Client: What are we starting from, and how does it sit? The target is a carrier domain-containing protein from the Microgenomates group: MDRQDILKTIQTVCSETIGIDPKEITPHADLRDDLGLSLPDIANILTNLQAPLHLVIPKEQVKSLLVDMVTVEDIITFVEDELVMS

The binder is a nanobody, numbered sequentially along its chain: QVQLVETGGGLVQAGGSLRLSCAASGNISNIAGYGWFRQAPGKQRELVAAIINGWLELYADSVKGRFTISRDNTKGSVYLQMNSLKPEDTAVYYCAAETLSGGGPAQSYWGRGTQVTVSS

Predicted complex (target, then binder):
């Protein structure tokens, strides 16, 4: 699964979870300032990414990600790393 | 229409403890997350701790094992217990509350902040 496929999956999940226009979900977009997402929203998005990406994200990892993630790029990088490690 | 008021800040020696309180009032039934943020002079505001959806507690790495977030569900109060304080914990601490985004941007509410100063 390449980077563009990951981005499209993120766009679909964000649109279905939150109702954001997929066109606004670009790698440089700030999750909070540009996309208007709260921490509860981001937690829900990460949870909803698990099925389409065939990932399991342990609760402890969700906690770490919510502290550190700023942009859509951060989600893409996390997914790339998880898919390599699986 | 949510109001957040922080109390409990002050001056404390390194190694000491403080407990911050955040009183939430107004239409709080739609809040999905509560958090504590801090901002030191010349630095960006950073997340310290949050409690999300009533069950997911998270902490910045710099405070893990020393700080504990908790919530009194009956009063809508949020607390931050700060132990083993260090001079680098010196900052203005803000209580924050966030809704889910429901087809539009999530709404965020912020308190005025309370100063915490840790002397060496």
């Amino acid at each position: 699964m390449d980077r563009q496929d990951i981005l499209k999956t993120i766009q679909t999940v964000c649109s279905e979870t939150i109702g954001i226009d997929p066109k606004e979900i670009t790698p440089h977009a700030d999750l909070r300032d540009d996309l208007g997402l709260s921490l509860p929203d981001i937690a829900n998005i990460l949870t909803n990414l698990q099925a389409p990406l065939h990932l399991v994200i342990p609760k402890e990892q969700v906690k770490s990600l919510l502290v550190d993630m700023v942009t859509v790029e951060d989600i893409i990088t996390f997914v790339e790393d998880e898919l390599v490690m699986s | 229409q949510v109001q957040l008021v922080e109390t409990g800040g002050g001056l404390v020696q390194a190694g000491g403890s403080l407990r911050l309180s955040c009183a939430a009032s107004g239409n709080i039934s739609n809040i999905a997350g509560y958090g504590w943020f801090r901002q030191a002079p010349g630095k960006q505001r950073e997340l310290v701790a949050a409690i999300i959806n009533g069950w997911l507690e998270l902490y910045a790495d710099s405070v893990k094992g020393r700080f504990t977030i908790s919530r009194d569900n009956t009063k809508g109060s949020v607390y931050l217990q700060m132990n083993s304080l260090k001079p680098e914990d010196t900052a203005v601490y803000y209580c924050a509350a966030e809704t889910l985004s429901g087809g539009g941007p999530a709404q965020s509410y912020w308190g005025r902040g309370t100063q915490v100063t840790v002397s060496s």

Consultant: It has no dependable pose on the target. Every structure and binding outcome here is computed, not measured. We compare each candidate with the best design so far, the reference.

Client: The first candidate combines W55→Y in CDR2 and P105→Y in CDR3. Neither original residue has a reliable contact.

Consultant: The calculation favors it, making it the reference. Y55 grazes the target's K59, while Y105 hydrogen-bonds to the backbone of target D34 and rests on G36. Tyrosine offers both a ring and a hydroxyl, though neither mutation can be credited alone.

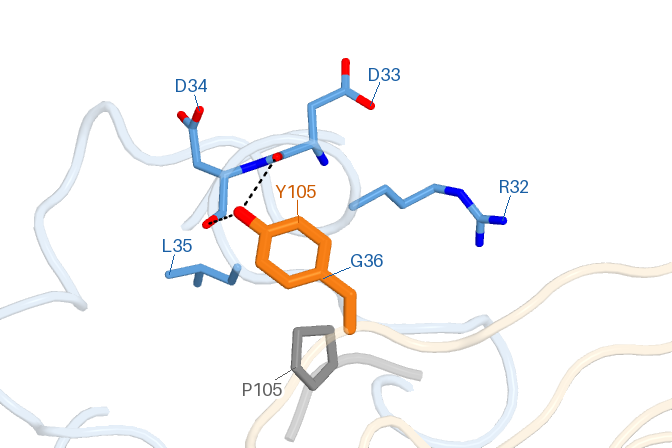
P105→Y near target D34 and G36, with the old side chain gray, the new one orange and target residues blue. In every panel, a dashed line is a polar contact in that particular model; the text counts only contacts that most of the models share.

Client: What about L58→I in CDR2? The leucine lies against the target's helical K63 and L66.

Consultant: The calculation is indifferent, so the reference stands. Isoleucine keeps those contacts and reaches target V67; either greasy shape seems to fit.

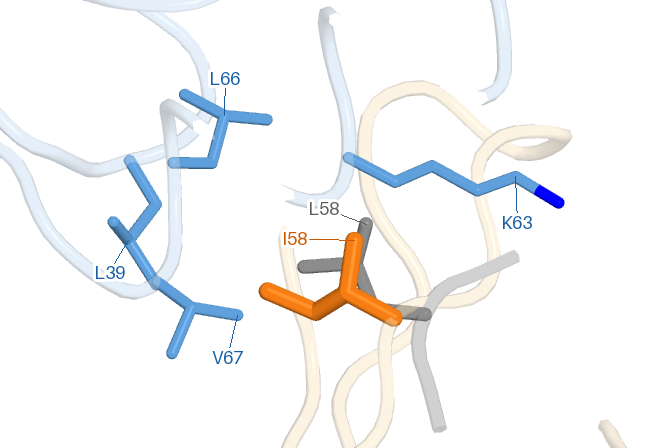
L58→I beside target K63, L66 and V67.

Client: And A32→Q in CDR1, where alanine touches target P40?

Consultant: It is neither favored nor disfavored, and we keep alanine. Glutamine also meets P40, its amide apparently finding no partner.

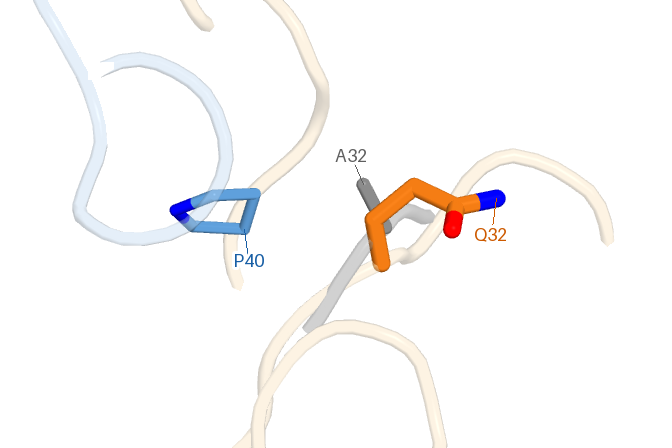
A32→Q beside target P40.

Client: Its neighbor only brushes target P40. What does G33→S do?

Consultant: The calculation again has no preference. Serine sits more fully against P40 without evident benefit, so glycine stays.

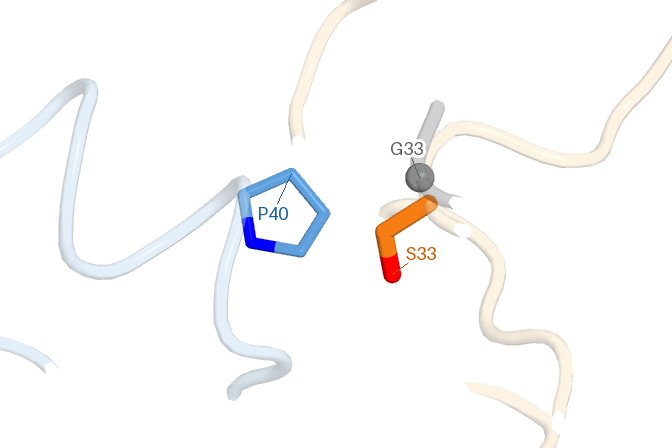
G33→S beside target P40.

Client: Next are E98→Q and Y105→N in CDR3. E98 forms a salt bridge with target R32, touches S38 and hydrogen-bonds to the L39 backbone. Y105 meets target D34 and G36.

Consultant: This pair is disfavored by the calculation, and the pose becomes uncertain. Losing the negative charge, the ring or both could be responsible.

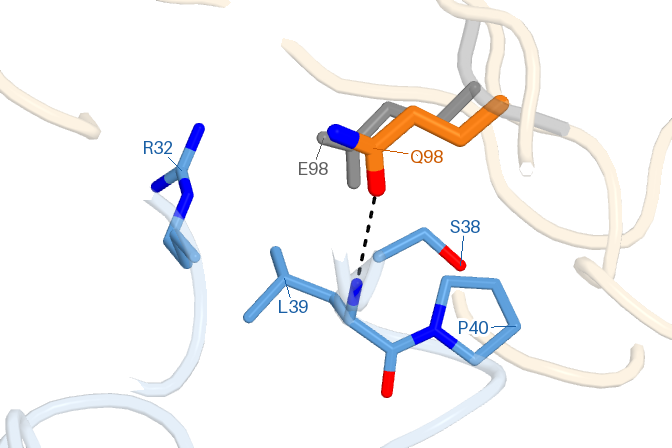
E98→Q near target R32, S38 and L39.

Client: Suppose E98→S, at that salt bridge, comes with L56→F in CDR2, where leucine leans on target K59 and K63.

Consultant: The calculation disfavors that too, leaving no trustworthy pose. Serine is short and uncharged, so it probably cannot hold R32. That prevents a separate verdict on phenylalanine.

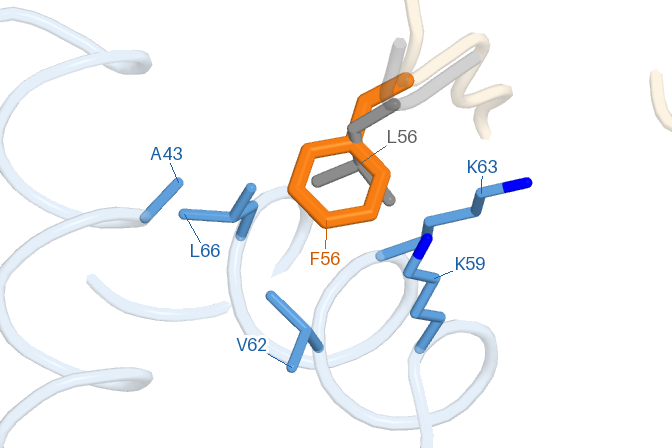
L56→F near target K59, K63 and L66.

Client: How about L58→E with E98→G? These residues touch target K63 and L66, and R32, S38 and L39, respectively.

Consultant: They are strongly disfavored, with no settled pose. Glycine cannot form the salt bridge, and glutamate puts charge beside the target's greasy L66; both may hurt.

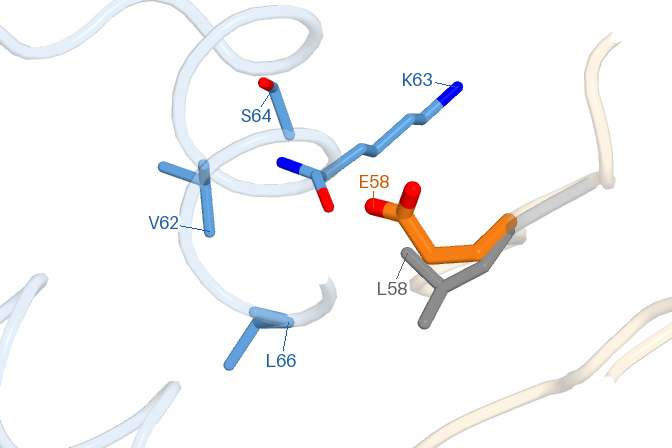
L58→E near target K63 and L66, with the variant overlaid on the reference's pose.

Client: Now T99→R and Y105→E in CDR3. T99's backbone hydrogen-bonds to target S38, and Y105 meets target D34 and G36.

Consultant: The calculation rates them level with the reference, which stays. R99 keeps the backbone bond, but E105 finds no lasting partner. Binder F37 gains target R32, and E98 packs against L39 and P40; binder L100 loses target D41, and A106 loses G36 and S38. These shifts may cancel, and Y105 appears replaceable here.

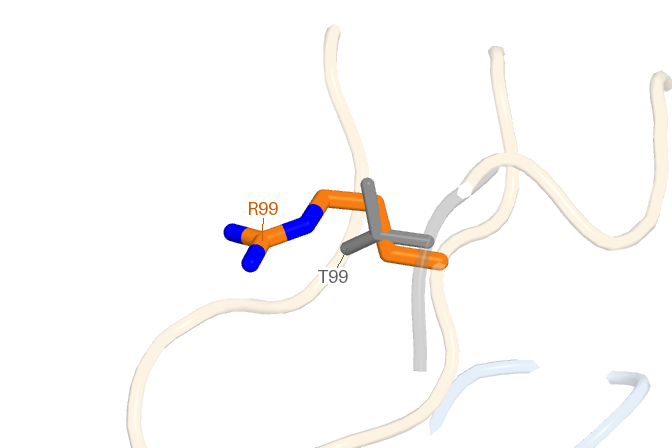
T99→R, with no target residue close enough to draw.

Client: What of L100→F and A106→L, also in CDR3? L100 rests on target P40 and D41. A106 touches target S38 and shares a backbone hydrogen bond with G36.

Consultant: The calculation disfavors them and cannot place the binder reliably. Both side chains grow, so either might crowd the close fit around the target's loop.

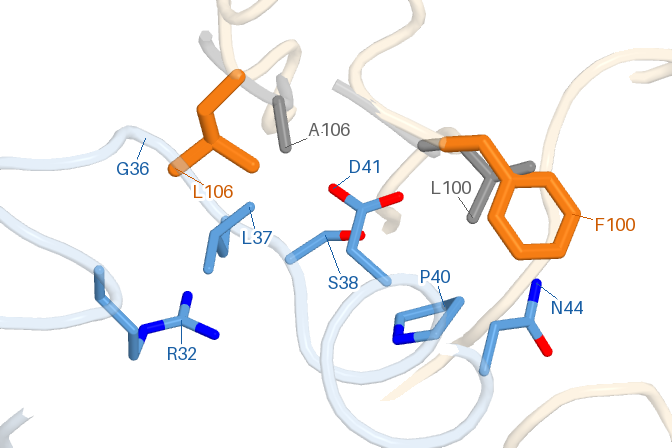
L100→F and A106→L near target G36, S38, P40 and D41.

Client: Then I52→V in CDR2? Isoleucine sits against L39 and P40, in a target helix.

Consultant: Valine is favored by the calculation and enters the reference. It keeps both contacts, and binder N53 now meets P40. Trimming one carbon may let the loop settle closer.

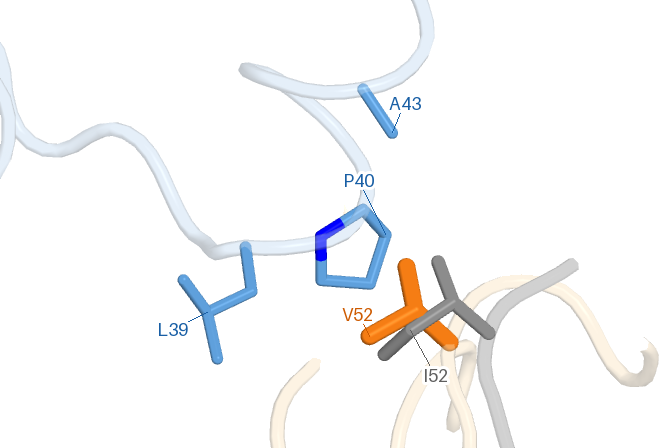
I52→V beside target L39, P40 and A43.

Client: Consider V52→I with L100→G. V52 touches target L39 and P40; L100 touches P40 and D41.

Consultant: That candidate is heavily disfavored, and its pose is unresolved. It undoes the valine gain, and stripping away leucine's nonpolar cover of P40 probably adds to the cost.

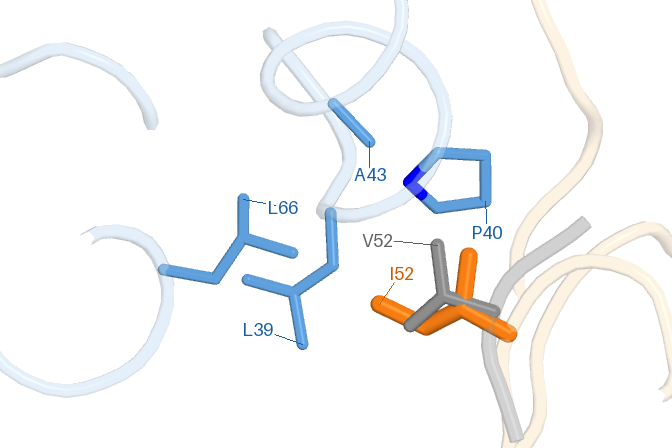
V52→I beside target L39, P40 and A43.

Client: And T99→D alone, where the backbone bonds to target S38?

Consultant: The calculation strongly disfavors it. The bond survives, so the contacts don't explain this. Extra negative charge may be unwelcome near an acidic target, which would fit arginine being tolerated earlier.

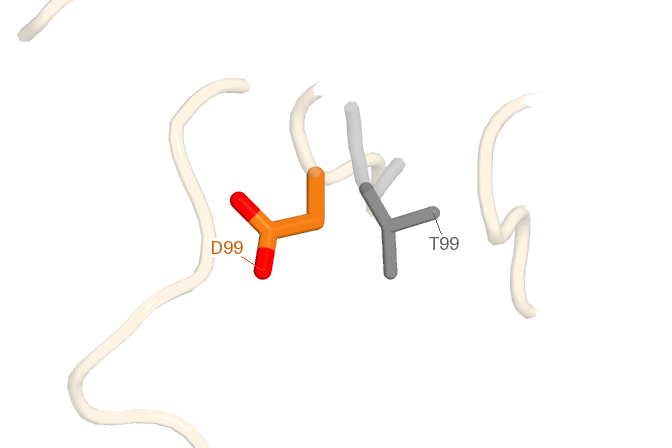
T99→D, with no target residue near enough to show.

Client: What happens with N53→T in CDR2? Asparagine touches target P40 and hydrogen-bonds to N44.

Consultant: Threonine is disfavored. It loses the N44 bond and only skims P40, although binder L47 picks up target L39. The longer amide seems better able to reach N44.

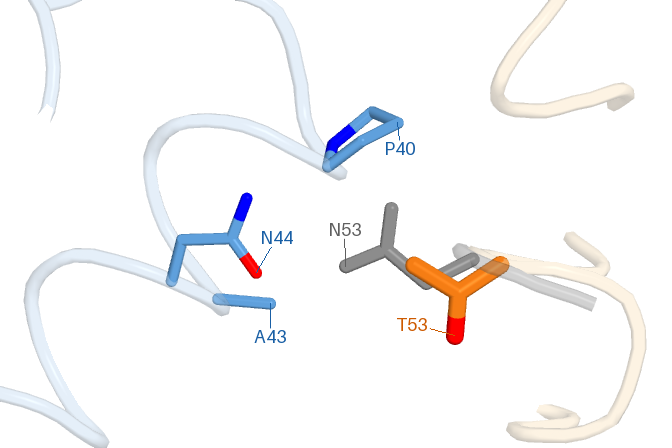
N53→T near target P40, A43 and N44.

Client: Take Y59→Q in CDR2 with E98→D. Y59 grazes target V67, while E98 engages R32, S38 and L39.

Consultant: The calculation comes out against them. Q59 still grazes V67. D98 keeps the salt bridge and S38 but loses the L39 backbone bond. Glutamate's extra length may therefore matter, though Q59 could contribute.

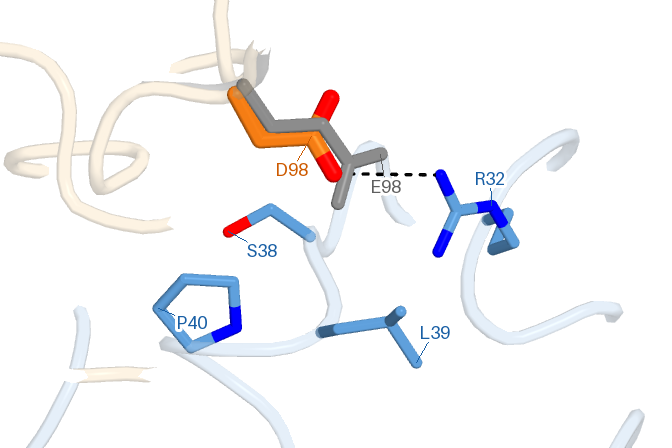
E98→D near target R32, S38 and L39.

Client: What about L56→Y with L58→I? L56 touches target K59 and K63; L58 touches K63 and L66.

Consultant: This is strongly favored by the calculation and becomes the reference. Y56 spreads across target A43, K59, V62, K63 and L66, and I58 adds V67. Binder V52 now reaches L66, and Y55's backbone bonds to K59. Since L58→I alone made no difference earlier, the tyrosine probably drives the gain, its broad ring covering nonpolar surface and the lysines' carbon chains.

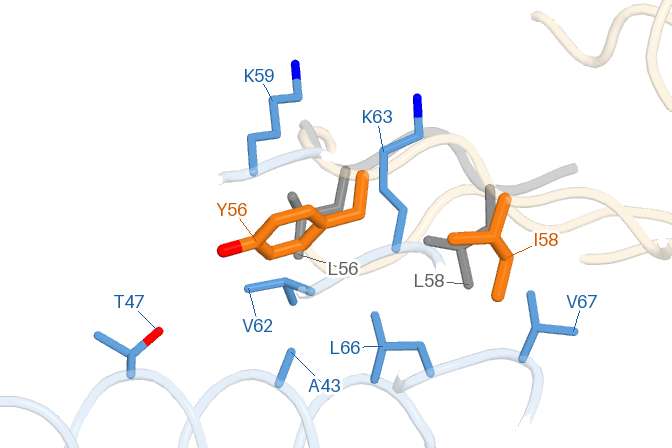
L56→Y and L58→I against target A43, K59, V62, K63, L66 and V67.

Client: Next, G33→A with S101→G. G33 brushes target P40, and S101, in CDR3, hydrogen-bonds to target D41 through both backbone and side chain.

Consultant: The calculation disfavors the pair. A33 rests on P40, and G101 keeps only the backbone bond. Serine was tolerated at 33, so the missing hydroxyl at 101 is the likelier cause.

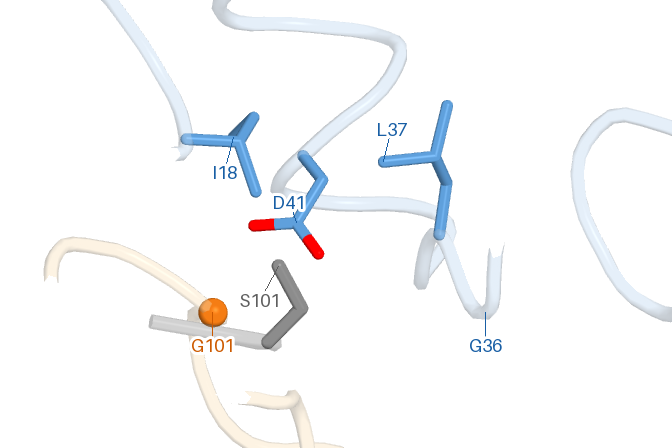
S101→G near target I18 and D41.

Client: And S101→I alone, at those same bonds to target D41?

Consultant: It is sharply disfavored. The hydrogen bonds vanish, and isoleucine makes only glancing contact with target I18 and D41. A bulky, greasy group seems ill suited to that carboxylate.

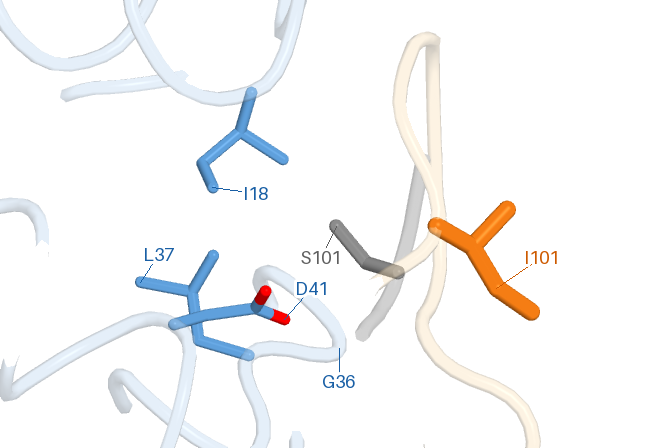
S101→I near target I18 and D41.

Client: How do E57→D in CDR2 and L100→H fare? E57's backbone bonds to target K63, and L100 lies on target P40 and D41.

Consultant: They are disfavored by the calculation. D57 keeps its bond and adds a salt bridge to K63. H100 stays on P40 and hydrogen-bonds to D41 and N44, while binder Y105 loses target L35. New polar contacts may not repay the cost of shedding water, but the mutations cannot be separated.

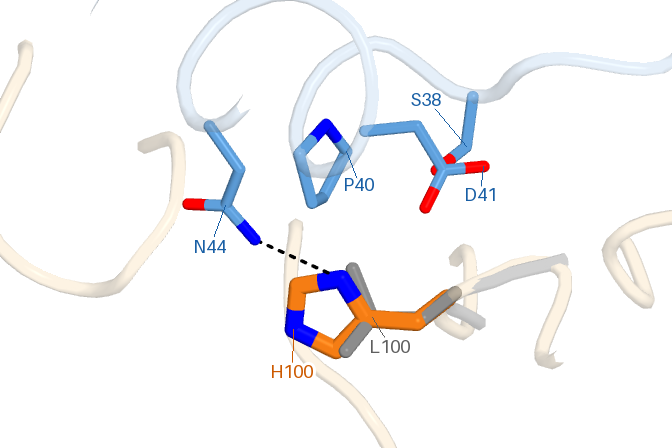
L100→H near target P40, D41 and N44.

Client: Which design comes out best overall?

Consultant: The one carrying I52→V, W55→Y, L56→Y, L58→I and P105→Y. It has a confidently modelled interface and is strongly favored over the start: QVQLVETGGGLVQAGGSLRLSCAASGNISNIAGYGWFRQAPGKQRELVAAIVNGYYEIYADSVKGRFTISRDNTKGSVYLQMNSLKPEDTAVYYCAAETLSGGGYAQSYWGRGTQVTVSS

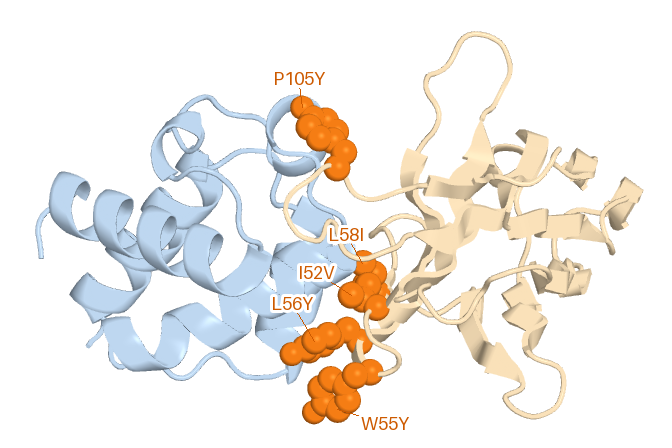
The final complex, with the target pale blue, the binder pale orange and the changed side chains as orange spheres.

Client: So what does this target want from a binder?

Consultant: The predictions favor nonpolar coverage from CDR2 and well-placed polar contacts from CDR3. In CDR2, that means compact valine at 52 against target L39 and P40, asparagine at 53 for N44, tyrosine at 56 across the helical surface from K59 to L66, and leucine or isoleucine at 58.

In CDR3, they favor glutamate at 98 for target R32 and the L39 backbone, leucine at 100 over P40, and serine at 101 for D41. The binder's backbone at 99, 103 and 106 bonds to target S38, I18 and G36. Tyrosine at 105 accompanies the first gain but appears replaceable, and the larger residues tried at 32 and 33 bring no benefit.

The clearest things to avoid are aspartate at 99, isoleucine at 101 and threonine at 53. Paired mutations also argue, less directly, against shortening or neutralizing E98, replacing L100, enlarging A106 or putting an acid at 58. Added contacts alone do not ensure better predicted binding.